# Designing a nanobody against a PqqD family protein

The target is a PqqD family protein from Eubacteriales.

Target sequence: MKIKEGYVLRQVASHWVVLPVGSSCADFNGMLSLNDSGVLLFKALEKGSDRDALADILTAEYDVEREQALADVDEFLDVLVKAGCIAE

Starting nanobody, numbered sequentially along the chain: DVQLVESGGGLVQAGGSLRLSCAASGFTFSFSEMYWGRQAPGKGREWVSGINVDTGRTAYASSVKGRFTISRDNAKNTLYLQMNNLKPEDTALYYCVKVYRFRSSSGIFDIEIDYWGQGTQVTVSS

Predicted structure:
């Protein structure tokens, strides 16, 4: 899984946002706002990642059991699917 | 797919009125937080008016309060903005926004998706 080309992560003041650029505006006319954990996983997905690797990131950074981390990853990925920014 | 299609813009003289519509599809309209925004030429986006999804209470930017009225029709999946006593400074591209907020059960994620339409142009001549 990888972030589609044409989606950029930017910091605006104290907020992190994901914006479509170029032709990707046709797929998603909007903006995604991420907290720190969302930024962490988004950056991993910019390089390419998978469900297990993302859960490892959460268990390393937060006090969370792996089963909950996997569930949180699934919910996060569903958000990215709703925004249309995930590539296989 | 979330789709938002704004209409009802146009050219109007100062003091006039327009009613904007935002036809929505691809989501459960009655449970969705929505608002109107605008962008004047060469300016950033400005929040104009919103409806609280839980209470139904309306809110307005100070520049439009008393002149604009937001409403929604859940049967038609449509958000409205009635604009009265229009002024040249109201000239802008008006767009509706659908907000999806996600907070994970663990509290680790707190994320928002804002979707907006192409907008409808409102031009107020003096």
């Amino acid at each position: 899984m990888k972030i589609k080309e044409g989606y950029v992560l930017r910091q605006v003041a104290s907020h992190w946002v994901v914006l479509p650029v170029g032709s990707s505006c046709a797929d998603f006319n909007g903006m995604l706002s991420l907290n720190d954990s969302g930024v962490l996983l988004f950056k991993a997905l910019e390089k390419g990642s998978d469900r297990d690797a993302l859960a490892d990131i959460l268990t390393a950074e937060y006090d969370v059991e792996r089963e909950q981390a996997l569930a949180d990853v699934d919910e996060f990925l569903d958000v990215l699917v709703k925004a249309g920014c995930i590539a296989e | 797919d979330v789709q938002l299609v704004e209409s009802g813009g146009g050219l109007v003289q100062a003091g006039g009125s327009l009613r904007l519509s935002c036809a929505a599809s691809g989501f459960t309209f009655s449970f969705s937080e929505m608002y109107w925004g605008r962008q004047a030429p060469g300016k950033g986006r400005e929040w104009v008016s919103g409806i609280n999804v839980d209470t139904g209470r309306t809110a307005y930017a100070s520049s439009v309060k008393g002149r604009f009225t937001i409403s929604r029709d859940n049967a038609k999946n449509t958000l409205y903005l009635q604009m009265n006593n229009l002024k040249p400074e109201d000239t802008a591209l008006y767009y509706c926004v659908k907000v999806y907020r996600f907070r994970s059960s663990s509290g680790i994620f707190d994320i928002e998706i804002d979707y907006w339409g192409q907008g409808t142009q409102v031009t107020v001549s003096s």

All structures and binding effects here are computed, and only experiments could confirm them.

1. What does the mutation E112R, in the nanobody's CDR3 loop, do? The design is predicted to bind more tightly and becomes the running best. Arg112 keeps the backbone hydrogen bonding that Glu112 had with target Ser33, and binder Asp114 now rests against target Met31. No salt bridge appears, though a positive charge may suit this acidic target better.

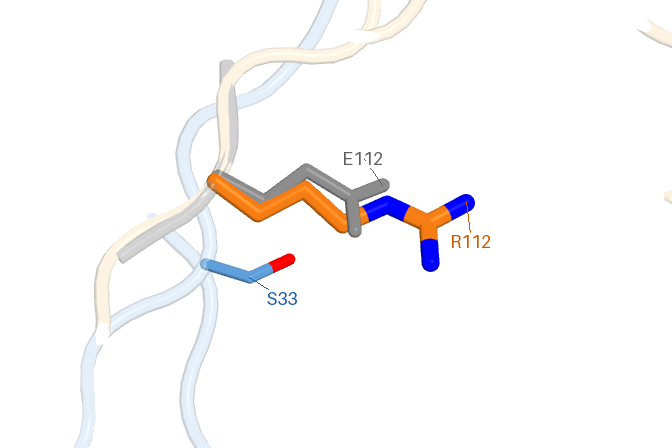
E112R beside target Ser33, with the old side chain gray, the new one orange and target residues blue. Each close-up shows one of several predicted models, with close polar atoms joined by dashes; the discussion ignores those that don't recur across predictions.

2. What happens with I108N and F109Y together in CDR3? Predicted binding is far weaker. Ile108 lies against target Tyr62 and Val64, which Asn108 gives up while hydrogen bonding to target Asp72. Phe109 fills a pocket of target Ser37, Gly38, Leu41, Leu58, Asp72 and Phe76, whereas Tyr109 reaches only Ser37 and Asp72. Polar groups probably suit these greasy surfaces poorly, but either mutation could be responsible.

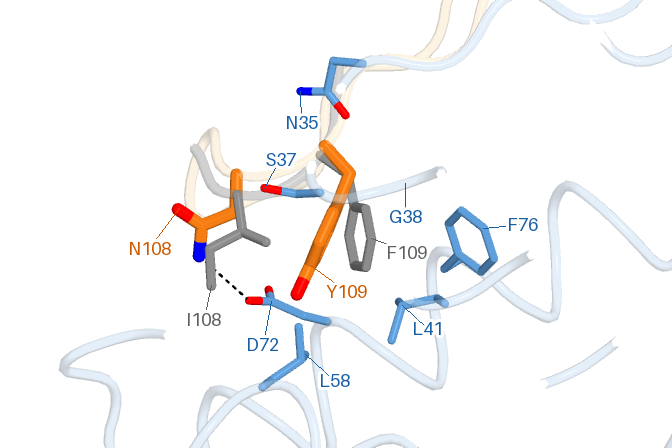
I108N and F109Y with target Asn35, Ser37, Leu41, Leu58, Asp72 and Phe76.

3. How does D114F fare, late in CDR3? Predicted binding is about the same, so Asp114 stays. Both residues touch target Met31 and hydrogen bond with its backbone, an interaction that needs no particular side chain.

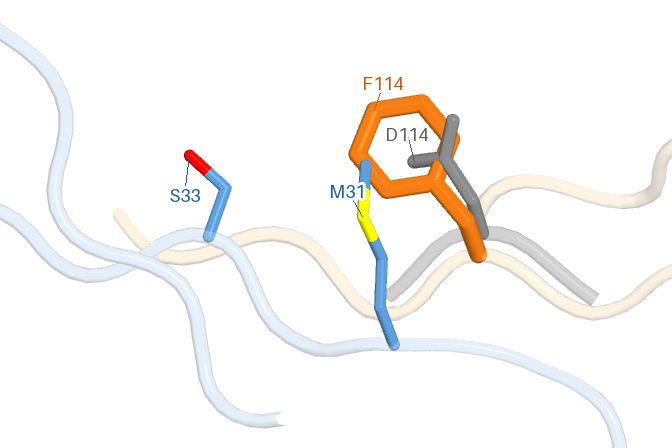
D114F near target Met31 and Ser33.

4. Does S105D, midway along CDR3, make a difference? The predicted affinity hardly moves. Ser105 only grazes target Gln68 and Glu75, and Asp105 holds no lasting contact, so there seems little to lose here.

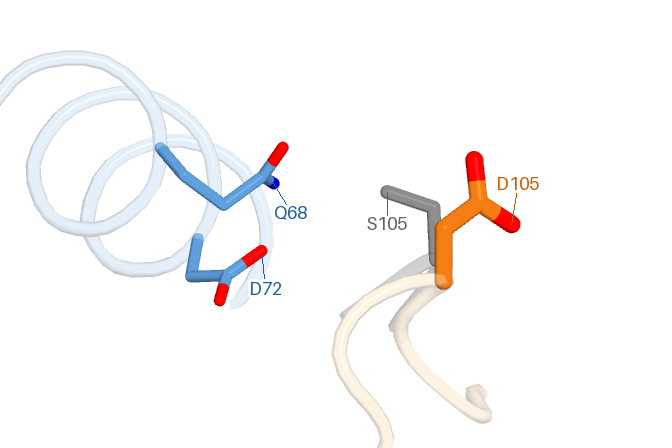
S105D near target Gln68 and Asp72.

5. What about Y100Q with S106K, both in CDR3? This pair is predicted to bind more weakly. Gln100 loses the contact Tyr100 makes with target Lys82. Ser106 sits against target Gln68 and hydrogen bonds to target Asp72, while the longer Lys106 merely brushes target Asp63, Val64 and Gln68. The lost hydrogen bond is a plausible cause, although the mutations are not tested separately.

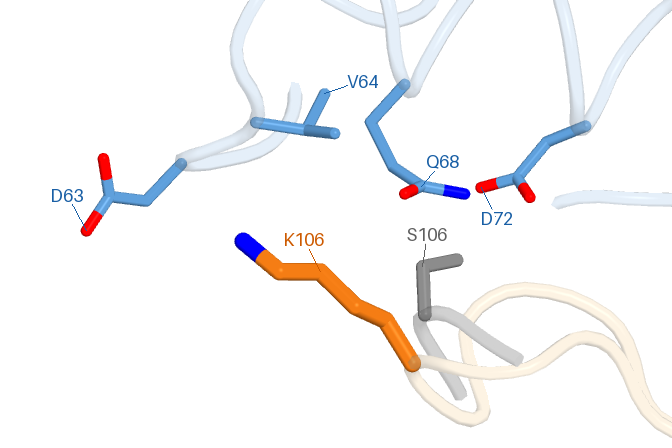
S106K with target Asp63, Val64, Gln68 and Asp72.

6. What follows when F109A removes the ring from the pocket? Binding is predicted to stay about level, and Phe109 is retained. Ala109 only skims target Asn35, Ser37 and Phe76, but binder Ser104 and the Ser105 backbone gain hydrogen bonds to target Asp72, which may compensate. An emptier pocket alone therefore seems unlikely to explain trial 2.

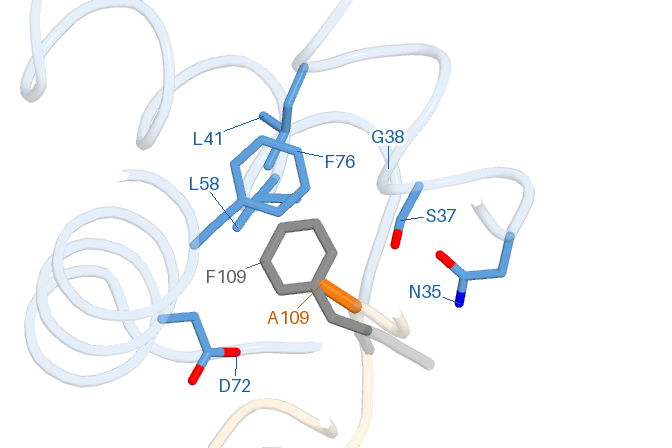
F109A with target Ser37, Gly38, Leu41, Leu58, Asp72 and Phe76.

7. How does the interface respond to I111T in CDR3? There is no clear change in predicted binding. Ile111 touches target Leu34 and Phe76, and the smaller, more polar Thr111 keeps only Leu34. Reaching Phe76 from this position appears dispensable.

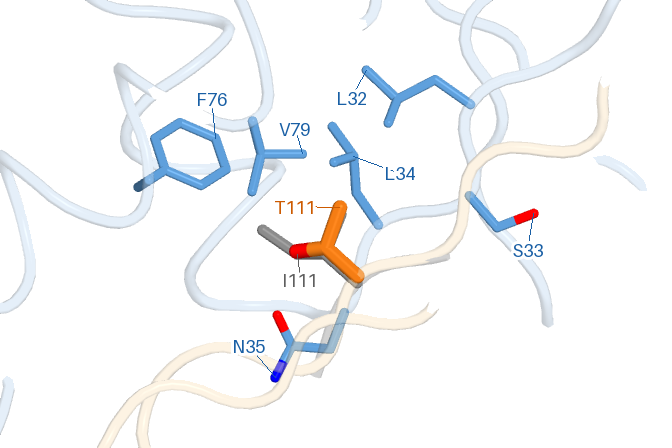
I111T among target Leu32, Leu34, Phe76 and Val79.

8. What comes of combining D110Y and R112H in CDR3? The design is predicted to bind more weakly. Both positions keep their backbone hydrogen bonds, to target Asn35 and Ser33 respectively. Elsewhere, binder Ile111 gains target Leu32, while binder Tyr100, Ile113 and Asp114 lose target Lys82, Val79 and Met31. Giving up arginine's charge could matter, but so could the bulk of tyrosine.

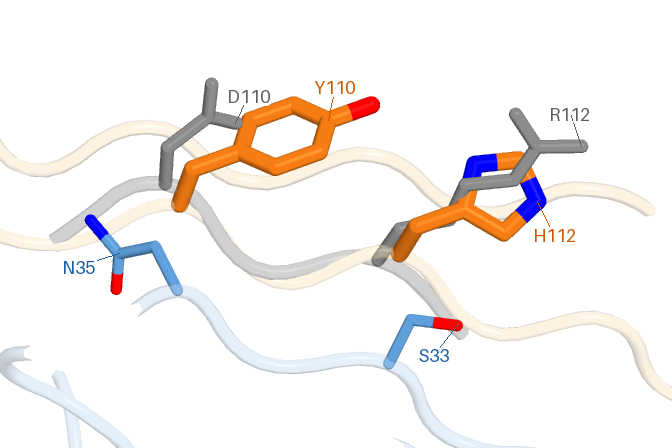
D110Y and R112H beside target Ser33 and Asn35.

9. And the CDR3 neighbors I113L and D114I? Together they leave predicted binding essentially unchanged. Like Ile113, Leu113 lies against target Phe28, Leu32 and Ala83, though it trades Val79 for Lys82. Ile114 preserves the contacts with target Met31. This largely hydrophobic patch seems to accept either shape at 113.

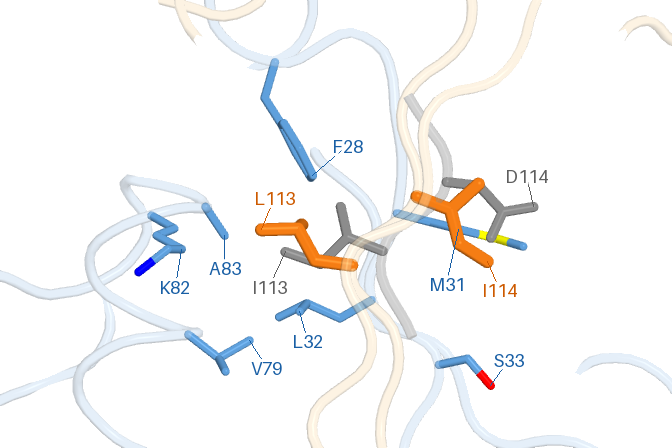
I113L and D114I with target Phe28, Met31, Leu32, Val79, Lys82 and Ala83.

10. What does D110S do? The design is expected to bind about as well as the running best. Ser110 no longer leans on target Asn35 as Asp110 does, but the backbone hydrogen bonds remain, so the acidic side chain looks unnecessary.

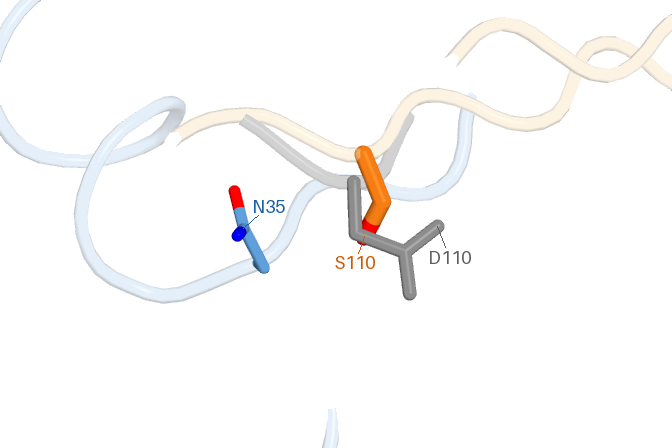
D110S beside target Asn35.

11. How do S106P and I108Q fare as a pair? They are predicted to make the design bind far more weakly. Pro106 loses target Gln68 and the hydrogen bond to Asp72, and proline may also constrain the loop. Gln108 keeps its backbone bonds and its contact with target Tyr62, but loses Val64. Neither is isolated, yet every trial so far that alters Ser106 or Ile108 lowers predicted affinity.

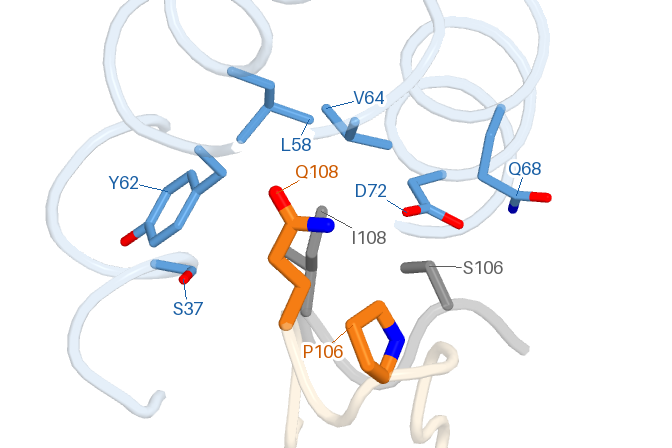
S106P and I108Q with target Ser37, Tyr62, Val64, Gln68 and Asp72.

12. What is the effect of S104Y in CDR3? Modelled binding becomes far weaker. Ser104 sits at the fringe of target Asp72 and Glu75, whereas Tyr104 presses against Glu75. Binder Phe102 loses its own contact with Glu75, and the backbone of framework Gly117 loses a hydrogen bond to target Asn29. The large ring may crowd the loop and shift how it sits.

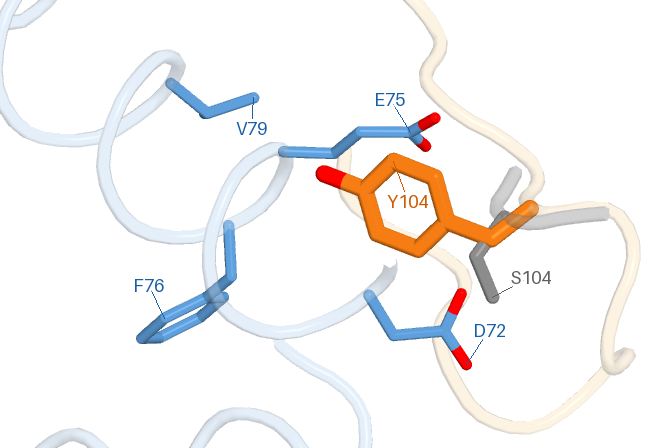
S104Y with target Asp72, Glu75, Phe76 and Val79.

13. Where does F102L with D110G lead? The combination is predicted to bind more weakly. In CDR3, Phe102 covers target Glu75 and Val79, but here Leu102 reaches only Glu75. Gly110 keeps the backbone bonds to target Asn35 with no side chain to rest on it. Either the reduced packing or glycine's flexibility could be the cost.

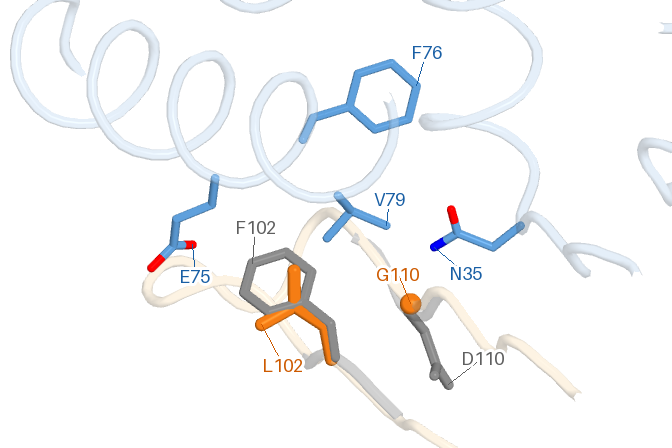
F102L and D110G with target Asn35, Glu75, Phe76 and Val79.

14. What if the mutation is F102E? Weaker binding is predicted. Glu102 still touches target Val79, but it puts a negative charge close to target Glu75, where Phe102 offers a neutral surface. Repulsion is the likely explanation.

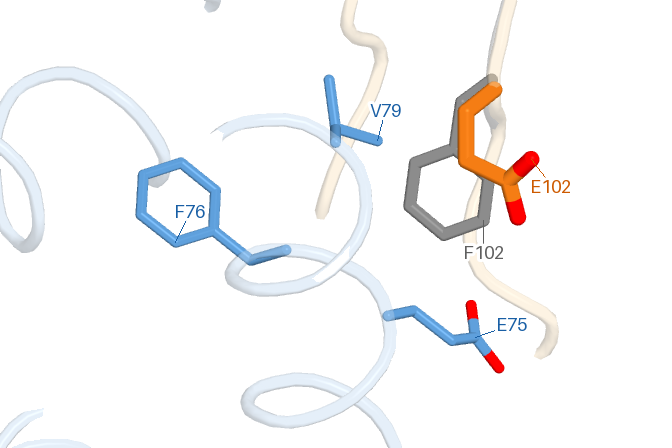
F102E near target Glu75, Phe76 and Val79.

15. What does F102L do alone? Predicted binding is comparable to the running best, which keeps Phe102. Leu102 contacts both target Glu75 and Val79, so a hydrophobic side chain seems sufficient without a ring. This points to Gly110, alone or in combination with Leu102, as the trouble in trial 13.

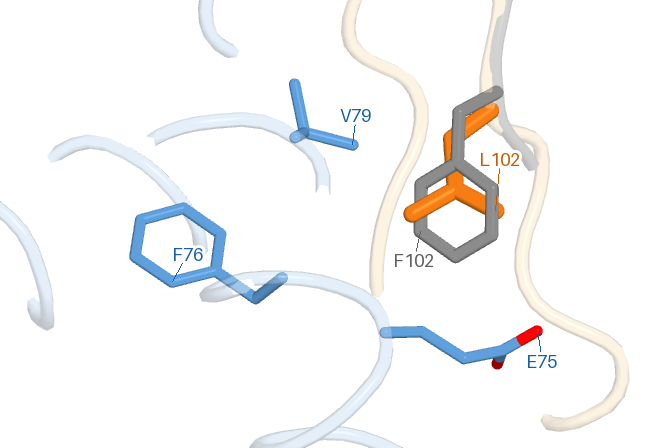
F102L near target Glu75, Phe76 and Val79.

16. How about F109L together with D110L? The design is predicted to bind more tightly, and both mutations join Arg112 in the running best. Leu109 keeps the pocket contacts of Phe109 except target Gly38, and Leu110 holds target Asn35 as Asp110 did. Binder Phe102 gains target Phe76, and binder Ser104 and Ser105 engage target Asp72, while contacts with target Lys82 and Val79 from binder Tyr100 and Ile113 are lost. Leucine may let the loop settle while still filling the pocket, and removing an acidic residue may help, but the credit cannot be divided.

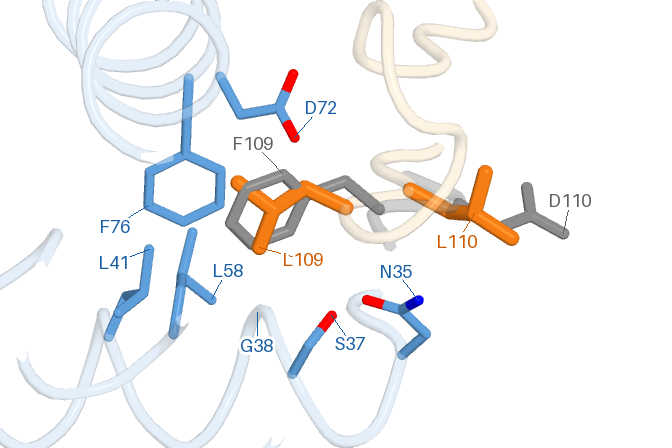
F109L and D110L with target Asn35, Ser37, Leu41, Leu58, Asp72 and Phe76.

17. What does D114F do in this new background? Predicted binding again holds steady, and Asp114 remains. Phe114 keeps the same contacts with target Met31. Binder Arg112 gains side-chain contact and a hydrogen bond with target Ser33, without evident benefit.

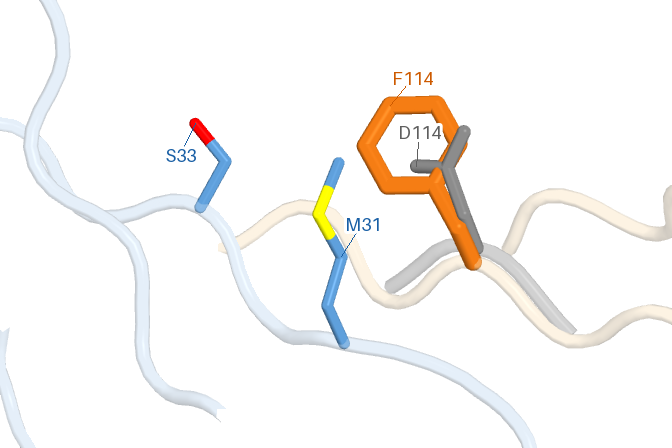
D114F near target Met31 and Ser33.

The best design overall comes from trial 16. It carries F109L, D110L and E112R and is predicted to bind more tightly than the starting nanobody, with a confidently modelled interface.

Final sequence: DVQLVESGGGLVQAGGSLRLSCAASGFTFSFSEMYWGRQAPGKGREWVSGINVDTGRTAYASSVKGRFTISRDNAKNTLYLQMNNLKPEDTALYYCVKVYRFRSSSGILLIRIDYWGQGTQVTVSS

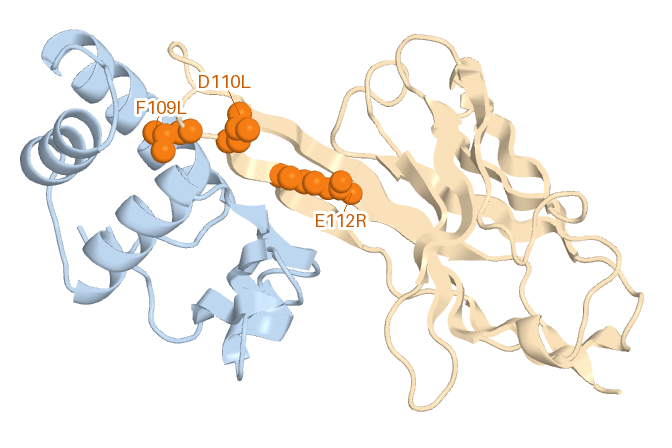
The whole final complex, with the target pale blue, the binder pale orange and the side chains that differ from the start as orange spheres.

The predictions favor a CDR3 that runs along the target's exposed strand. Binder positions 110, 112 and 114, followed by framework Trp116, pair through their backbones with target Asn35, Ser33, Met31 and Asn29. Arginine is favored over glutamate at 112, leucine at 110 belongs to the best design, and 114 is tolerant.

Hydrophobic side chains supply most of the packing: Ile108 against target Tyr62 and Val64, Leu109 among target Leu41, Leu58 and Phe76, and phenylalanine or leucine at 102 over target Glu75 and Val79. Ile111 and Ile113 cover target Leu34, Leu32 and Phe28, with some room for substitution. Near target Asp72, the predictions favor keeping the small serines at 104 and 106.

The clearest things to avoid are a bulky ring at 104 and a negative charge at 102. Polar replacements at 108, tyrosine at 109, lysine or proline at 106, and glycine or tyrosine at 110 are also suspect, as are Gln100 and His112, although each appears only in a pair predicted to bind more weakly.